The binder covered a patch of a thioredoxin domain-containing protein made of a short stretch of helix and several neighbouring loops, a surface rich in aromatic side chains and flanked by arginines. All structures and changes in binding described here were computed, and none was measured.

Target: MKKIYLIAVFCLAMVSAQAQELKWHNDVKEAIAIGTKENKPLLLFFTGSDWCGWCIRLQKEVLKTPEFTKWAKDNVILVELDYPRSVPQTPEIKQQNYEIQNVLGVQGYPTVYFVKGEKKDEKFNLQALGKTGYVPGGPVAWLEVANGILSQK

Starting binder, 70 residues: DDDALGRRLVDAFVAFFRRNPAAYRAYARNAAEYDGLVQREADRLPPEQRERLVAFWDRFNSELIDRMDQ

Folding the sequences together gives this model.
């Protein structure tokens, strides 16, 4: 009986470790607060989850890989800005995503912006560090571009 | 019709990009810019035509990606 409980606890710990997934935020103010606390920039992923073939390709090839997961935990706070065509969104998220897209000048998808966020007075500000999109060559190639953006002063 | 035209275009681009892998990588690298251009042009159309163009473009890219991954 004790050995069975020990095996079960060990298996649950292993499942929990393997089930560890990245947190993709939808609320930018929340993400800014976390990024400030952790001293990390935000990765803003501008996507069309139900229509954008190249966005889905980027997710499958890069953003959902173990290599990206390991890198992202140490380097960024992840934010998804989705622009679906067939799935409803709350008015608050729709307005947020529209406003941020306009401020950063995003015109096509996929776009990945790296920003530093700060809270000023009773609003927030986004300092653009750089952007990228789909990059052929899997997570290694994509992360080389991302790290190039983040290493610039 | 749109379906028959779409299949012919996908076939032609798959054949071209298989002969020219660097061109496919360049197309992929600029995918967001091409998407932005198509969306801006679609916004200038009446609603029915806009929906047809957007659906055509989305399907073209999804099918191209699937075919090139084969």
């Amino acid at each position: 009986m004790k050995k069975i409980y020990l095996i079960a606890v060990f298996c649950l710990a292993m499942v929990s470790a393997q089930a560890q997934e990245l947190k993709w935020h939808n609320d930018v103010k929340e993400a800014i607060a976390i990024g400030t606390k952790e001293n990390k920039p935000l990765l803003l992923f501008f996507t069309g989850s139900d229509w954008c073939g190249w966005c889905i390709r980027l997710q499958k090839e890069v953003l959902k890989t173990p290599e990206f997961t390991k890198w992202a935990k140490d380097n960024v706070i992840l934010v998804e800005l989705d622009y679906p065509r067939s799935v409803p969104q709350t008015p608050e998220i729709k307005q947020q995503n529209y406003e941020i897209q306009n401020v950063l000048g995003v015109q096509g998808y996929p776009t990945v912006y790296f920003v530093k966020g700060e809270k000023k007075d009773e609003k927030f500000n986004l300092q653009a560090l750089g952007k990228t999109g789909y990059v052929p060559g899997g997570p290694v190639a994509w992360l080389e571009v991302a790290n190039g953006i983040l290493s610039q002063k | 019709d749109d379906d028959a035209l779409g299949r012919r275009l996908v076939d032609a681009f798959v054949a071209f990009f298989r002969r020219n892998p660097a061109a496919y990588r360049a197309y992929a690298r600029n995918a967001a810019e091409y998407d932005g251009l198509v969306q801006r042009e679609a916004d200038r159309l009446p609603p029915e035509q806009r929906e047809r163009l957007v659906a055509f473009w989305d399907r073209f890219n999804s099918e191209l990606i699937d075919r090139m991954d084969q």

The binder met this surface with its second and third helices. Its Y24, Y27, A28, A31, N61 and I65 gathered around target W54, while its D58 and D69 formed salt bridges with target R85 and R57. Each mutant was made from the template, the best design up to that point, and compared with it.

A28W replaced a helix 2 alanine of the binder that lay against target W54 and Y134. Predicted affinity fell steeply, and the mutant could not be placed on the target with confidence. An indole ring probably could not fit where a methyl group had sat between two aromatics.

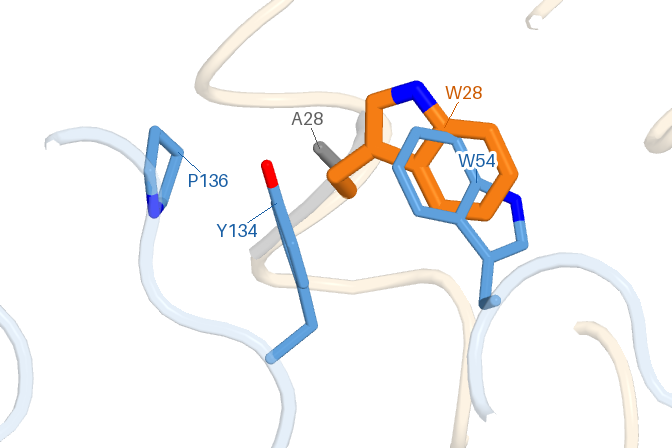
A28W laid onto the template's pose near target W54, Y134 and P136, with the old side chain gray, the new one orange and target residues blue. The close-ups each come from a single predicted structure, whose polar contacts are dashed; some don't hold up in repeat predictions, and the text doesn't count them.

A28G removed the same methyl group from beside target W54 and Y134. This mutant was predicted to bind more tightly and became the template. G28 only grazed the two rings. Glycine usually costs helix stability, so the gain may have come from letting the helix settle more comfortably against them.

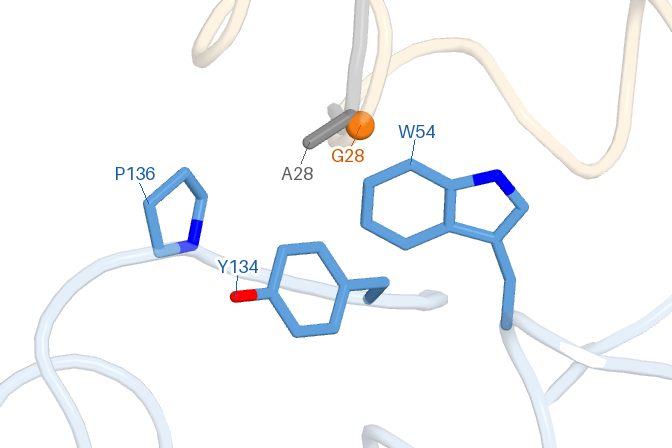
A28G with target W54, Y134 and P136.

Y24T exchanged a binder tyrosine that rested on target W54 for a small, branched residue. The result was expected to be a weaker binder. T24 still touched W54 and binder M68 now joined it, but binder D58 lost its packing against target W51. Threonine probably covered the indole less well than a broad ring did.

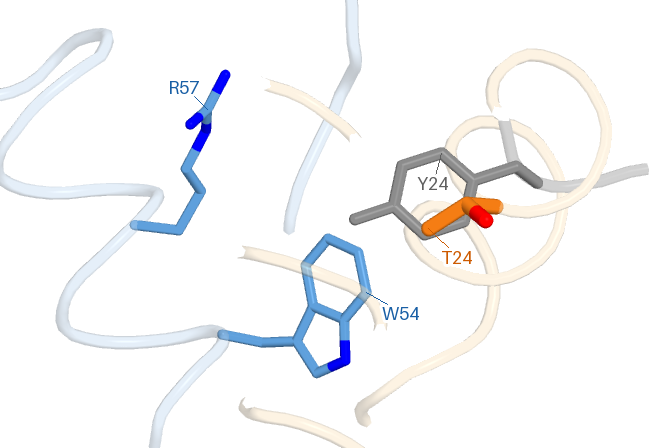
Y24T with target W54 and R57.

A31N altered another helix 2 contact with target W54. Predicted affinity fell. N31 still lay against the tryptophan but gained no hydrogen bond to the target, so a polar amide may have been partly buried without compensation.

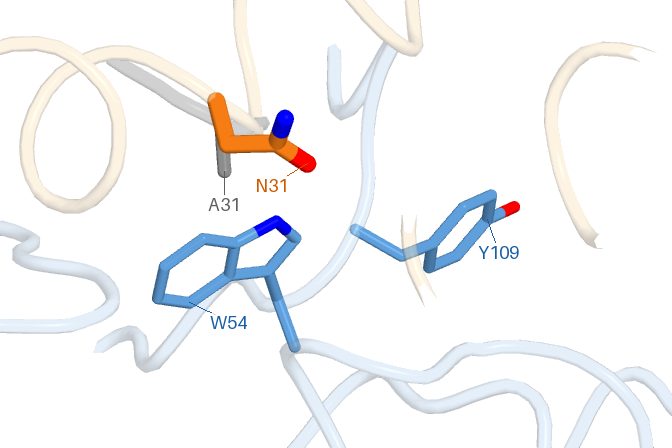
A31N with target W54 and Y109.

D58E+D69K changed two acidic residues on helix 3. Binder D58 had packed against target W51 and paired with R85, and binder D69 had paired with target R57. The mutant was far inferior by the score and had no reliable binding pose. A lysine facing R57 would turn attraction into repulsion, a plausible cause, although the two mutations were not separated.

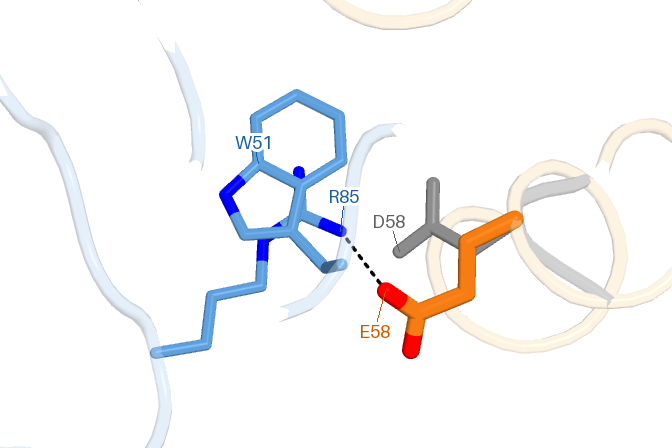
D58E with target W51 and R85.

D58K reversed the charge of the binder residue that touched target W51 and bridged to R85. Predicted affinity was essentially unchanged, and the template was kept. K58 gave up the salt bridge but stayed against W51 and hydrogen-bonded to the backbone of target D50. Either the bridge was worth little or the new bond made up for it.

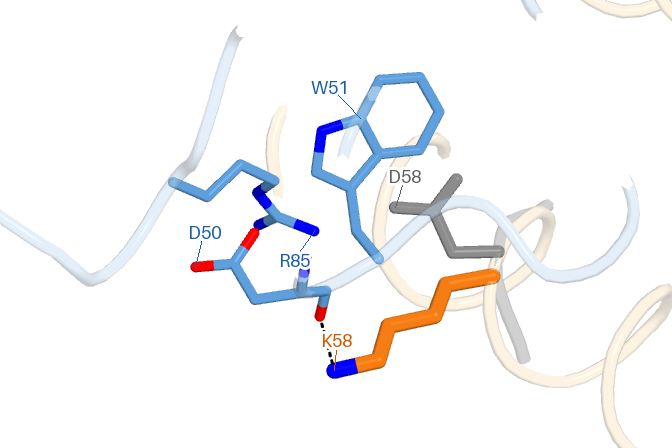
D58K with target D50, W51 and R85.

D35N+V54G came next. Binder D35 had leaned on target W51 and hydrogen-bonded to the backbone of Y109, while binder V54 now only brushed target R85. The pair was expected to bind about as well as the template and was not kept. N35 held the backbone bond but lost the W51 packing, G54 remained marginal, and binder R40 lost its hydrogen bond to target Q107. The bond to Y109 apparently did not require a charge.

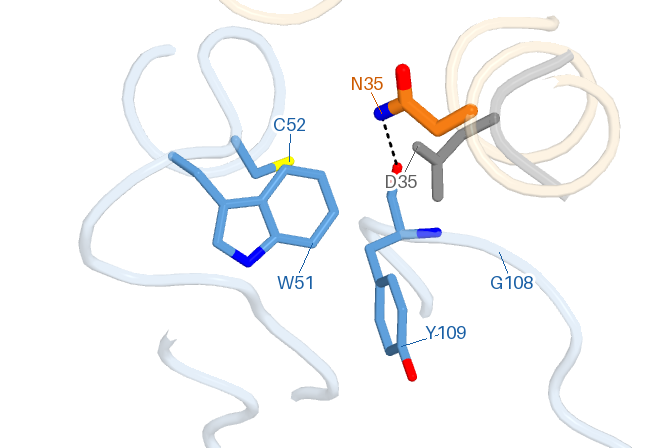
D35N with target W51, C52, G108 and Y109.

I65W enlarged a helix 3 residue of the binder that sat on target G53 and W54. It was predicted to bind much more weakly, with no dependable pose. Glycine lets a partner come close to the target's backbone, and there was probably no room there for tryptophan.

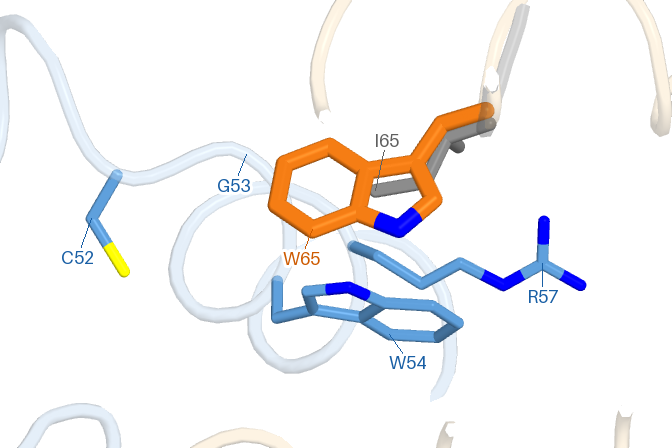
I65W laid onto the template's pose near target C52, G53, W54 and R57.

D69E added one methylene to the binder's partner for target R57. The mutation was expected to reduce affinity. E69 nevertheless kept the salt bridge, packed against R57 and made a second bridge to target K60. These contacts did not explain the loss, though a longer side chain can cost more to hold still.

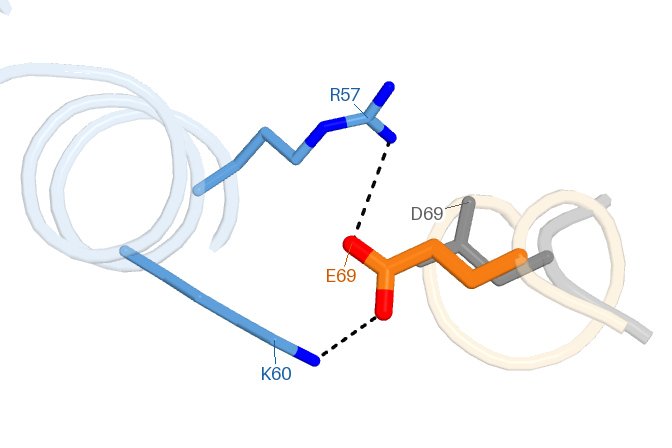
D69E with target R57 and K60.

A32L+D35E lengthened two binder residues facing target Y109: A32 had packed against it, and D35 had bonded to its backbone while touching W51. Predicted affinity dropped sharply, and no trustworthy pose emerged. Leucine may have crowded the loop, or glutamate may have put its charge in a poor place, but neither was tested alone.

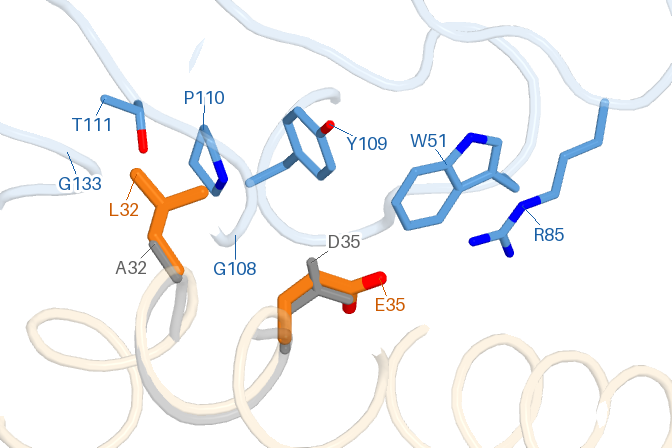
A32L+D35E laid onto the template's pose near target W51, R85, G108, Y109, P110, T111 and G133.

G28A+S62I changed two binder residues with only glancing contacts, G28 with target W54 and Y134, and S62 with target W51 and G53. The mutant was level with the template by the score and was set aside. A28 packed against both rings again, while I62 still scarcely reached the target. Either glycine's earlier advantage was modest or I62 offset its loss.

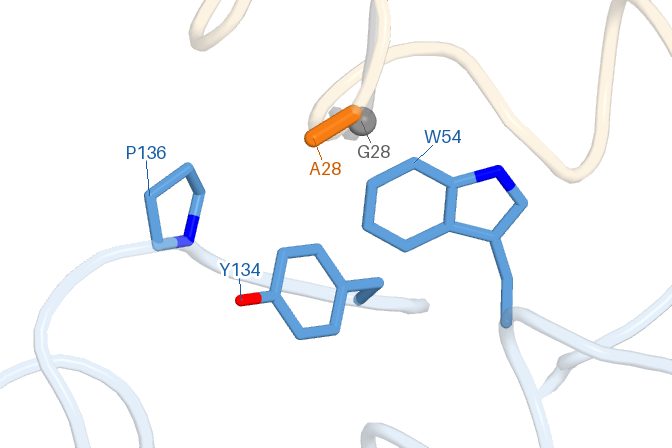
G28A with target W54, Y134 and P136.

F16Y+V54L combined a mutation in helix 1, where binder F16 had no steady target contact, with one at binder V54, which skimmed target R85. Predicted affinity rose, and both mutations entered the template. Y16 also made no lasting contact, whereas L54 packed against R85. The longer reach may have helped, but an indirect effect of Y16 on the binder's fold was also possible.

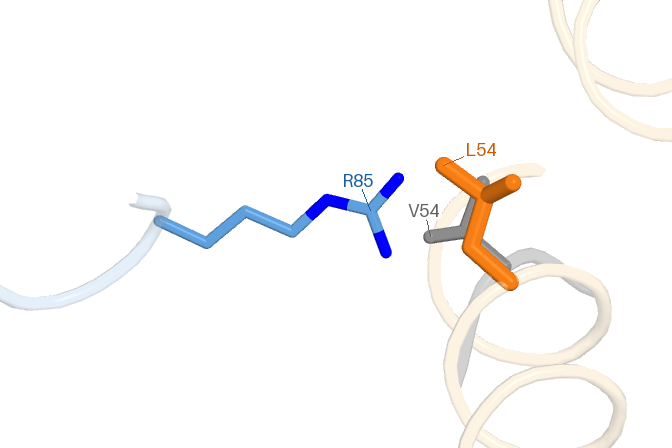
V54L with target R85.

D35Q replaced the binder aspartate that touched target W51 and the Y109 backbone with a longer, neutral amide. This was expected to be a stronger binder, and it was carried forward as the template. Q35 kept both contacts, binder A32 gained packing on target P110, and binder R40 shifted its hydrogen bond to the backbone of target Q107. Glutamine probably reached both partners without burying a charge, whereas the shorter asparagine had let go of W51.

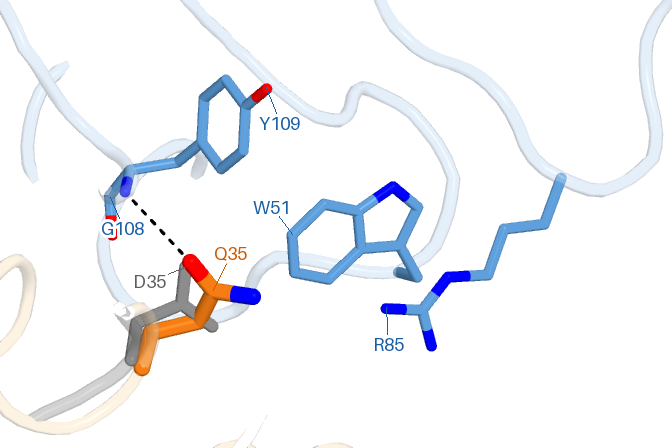
D35Q with target W51, R85, G108 and Y109.

R29Y+D58S changed binder R29, which lay on target P136, and binder D58, with its W51 packing and R85 salt bridge. Predicted affinity held steady, so the template stood. Y29 spread over target V135 and P136, S58 kept the W51 contact and hydrogen-bonded to R85, and binder R40 lost its bond to Q107. Gains and losses may have cancelled, and the salt bridge again looked replaceable.

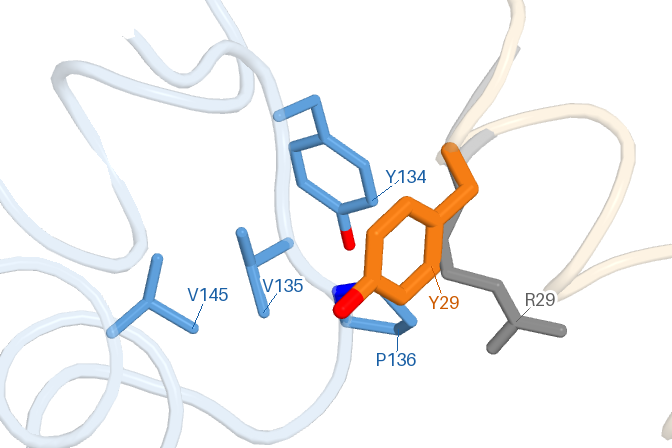
R29Y with target Y134, V135, P136 and V145.

A32T put a branched, hydroxyl-bearing side chain where the binder's alanine met target Y109 and P110. The mutant was predicted to bind about as tightly as the template and was not adopted. T32 added packing against target G108 and a hydrogen bond to the P110 backbone. The cost of stripping water from the hydroxyl, or threonine's poorer fit in a helix, may have used up the benefit.

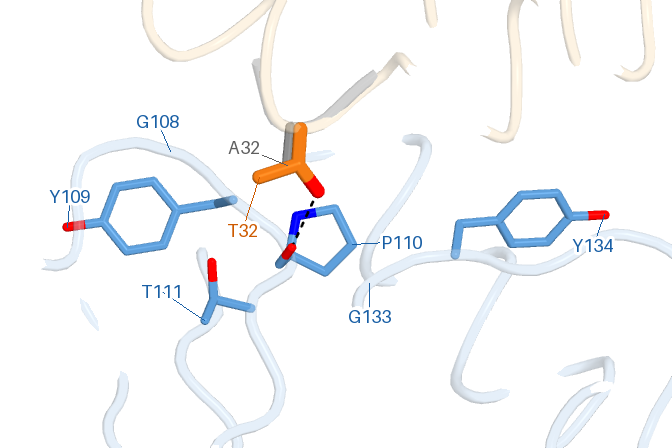
A32T with target G108, Y109, P110, T111, G133 and Y134.

L54N swapped the binder leucine lying against target R85 for a polar residue of similar size. It was expected neither to enhance nor to reduce affinity, and leucine stayed. N54 also packed against R85, suggesting that any benefit at this position came from reach more than from hydrophobicity.

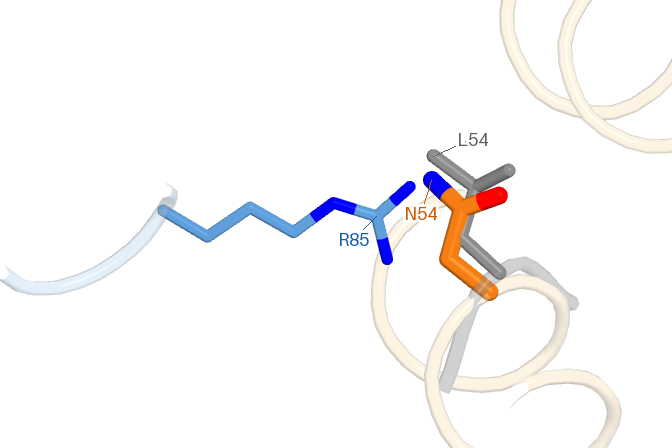
L54N with target R85.

The best design overall carried F16Y+A28G+D35Q+V54L. It had a confidently modelled interface and was predicted to bind far more tightly than the starting binder.

Final binder: DDDALGRRLVDAFVAYFRRNPAAYRAYGRNAAEYQGLVQREADRLPPEQRERLLAFWDRFNSELIDRMDQ

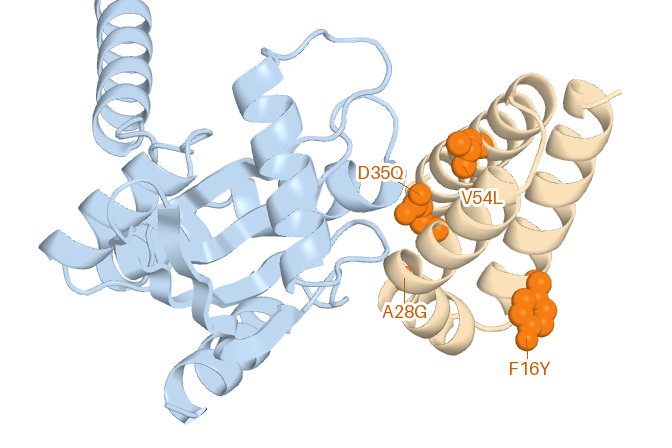
The whole final complex, with the target pale blue, the binder pale orange and the side chains that differ from the start as orange spheres.

The predictions favored a close fit around target W54, supplied by binder Y24, Y27, A31, N61 and I65. There they preferred tyrosine to threonine at binder position 24, alanine to asparagine at 31, and glycine, or perhaps alanine, at 28. Tryptophan at 28 or 65 was strongly disfavored. Against target W51 and the Q107 to P110 loop, they favored a neutral glutamine at binder position 35 that bonded to the backbone, with alanine or threonine at 32; leucine at 32 together with glutamate at 35 was a pairing to avoid.

Opposite target R57, the predictions favored aspartate over glutamate at binder position 69, and lysine there was suspect, though seen only in a double mutant. The edge near target R85 was more forgiving, accepting leucine or asparagine at binder position 54 and aspartate, lysine or, alongside R29Y, serine at 58. Added contacts alone often left predicted affinity no higher, so side chains that fit the available space were a better guide than those that touched the most.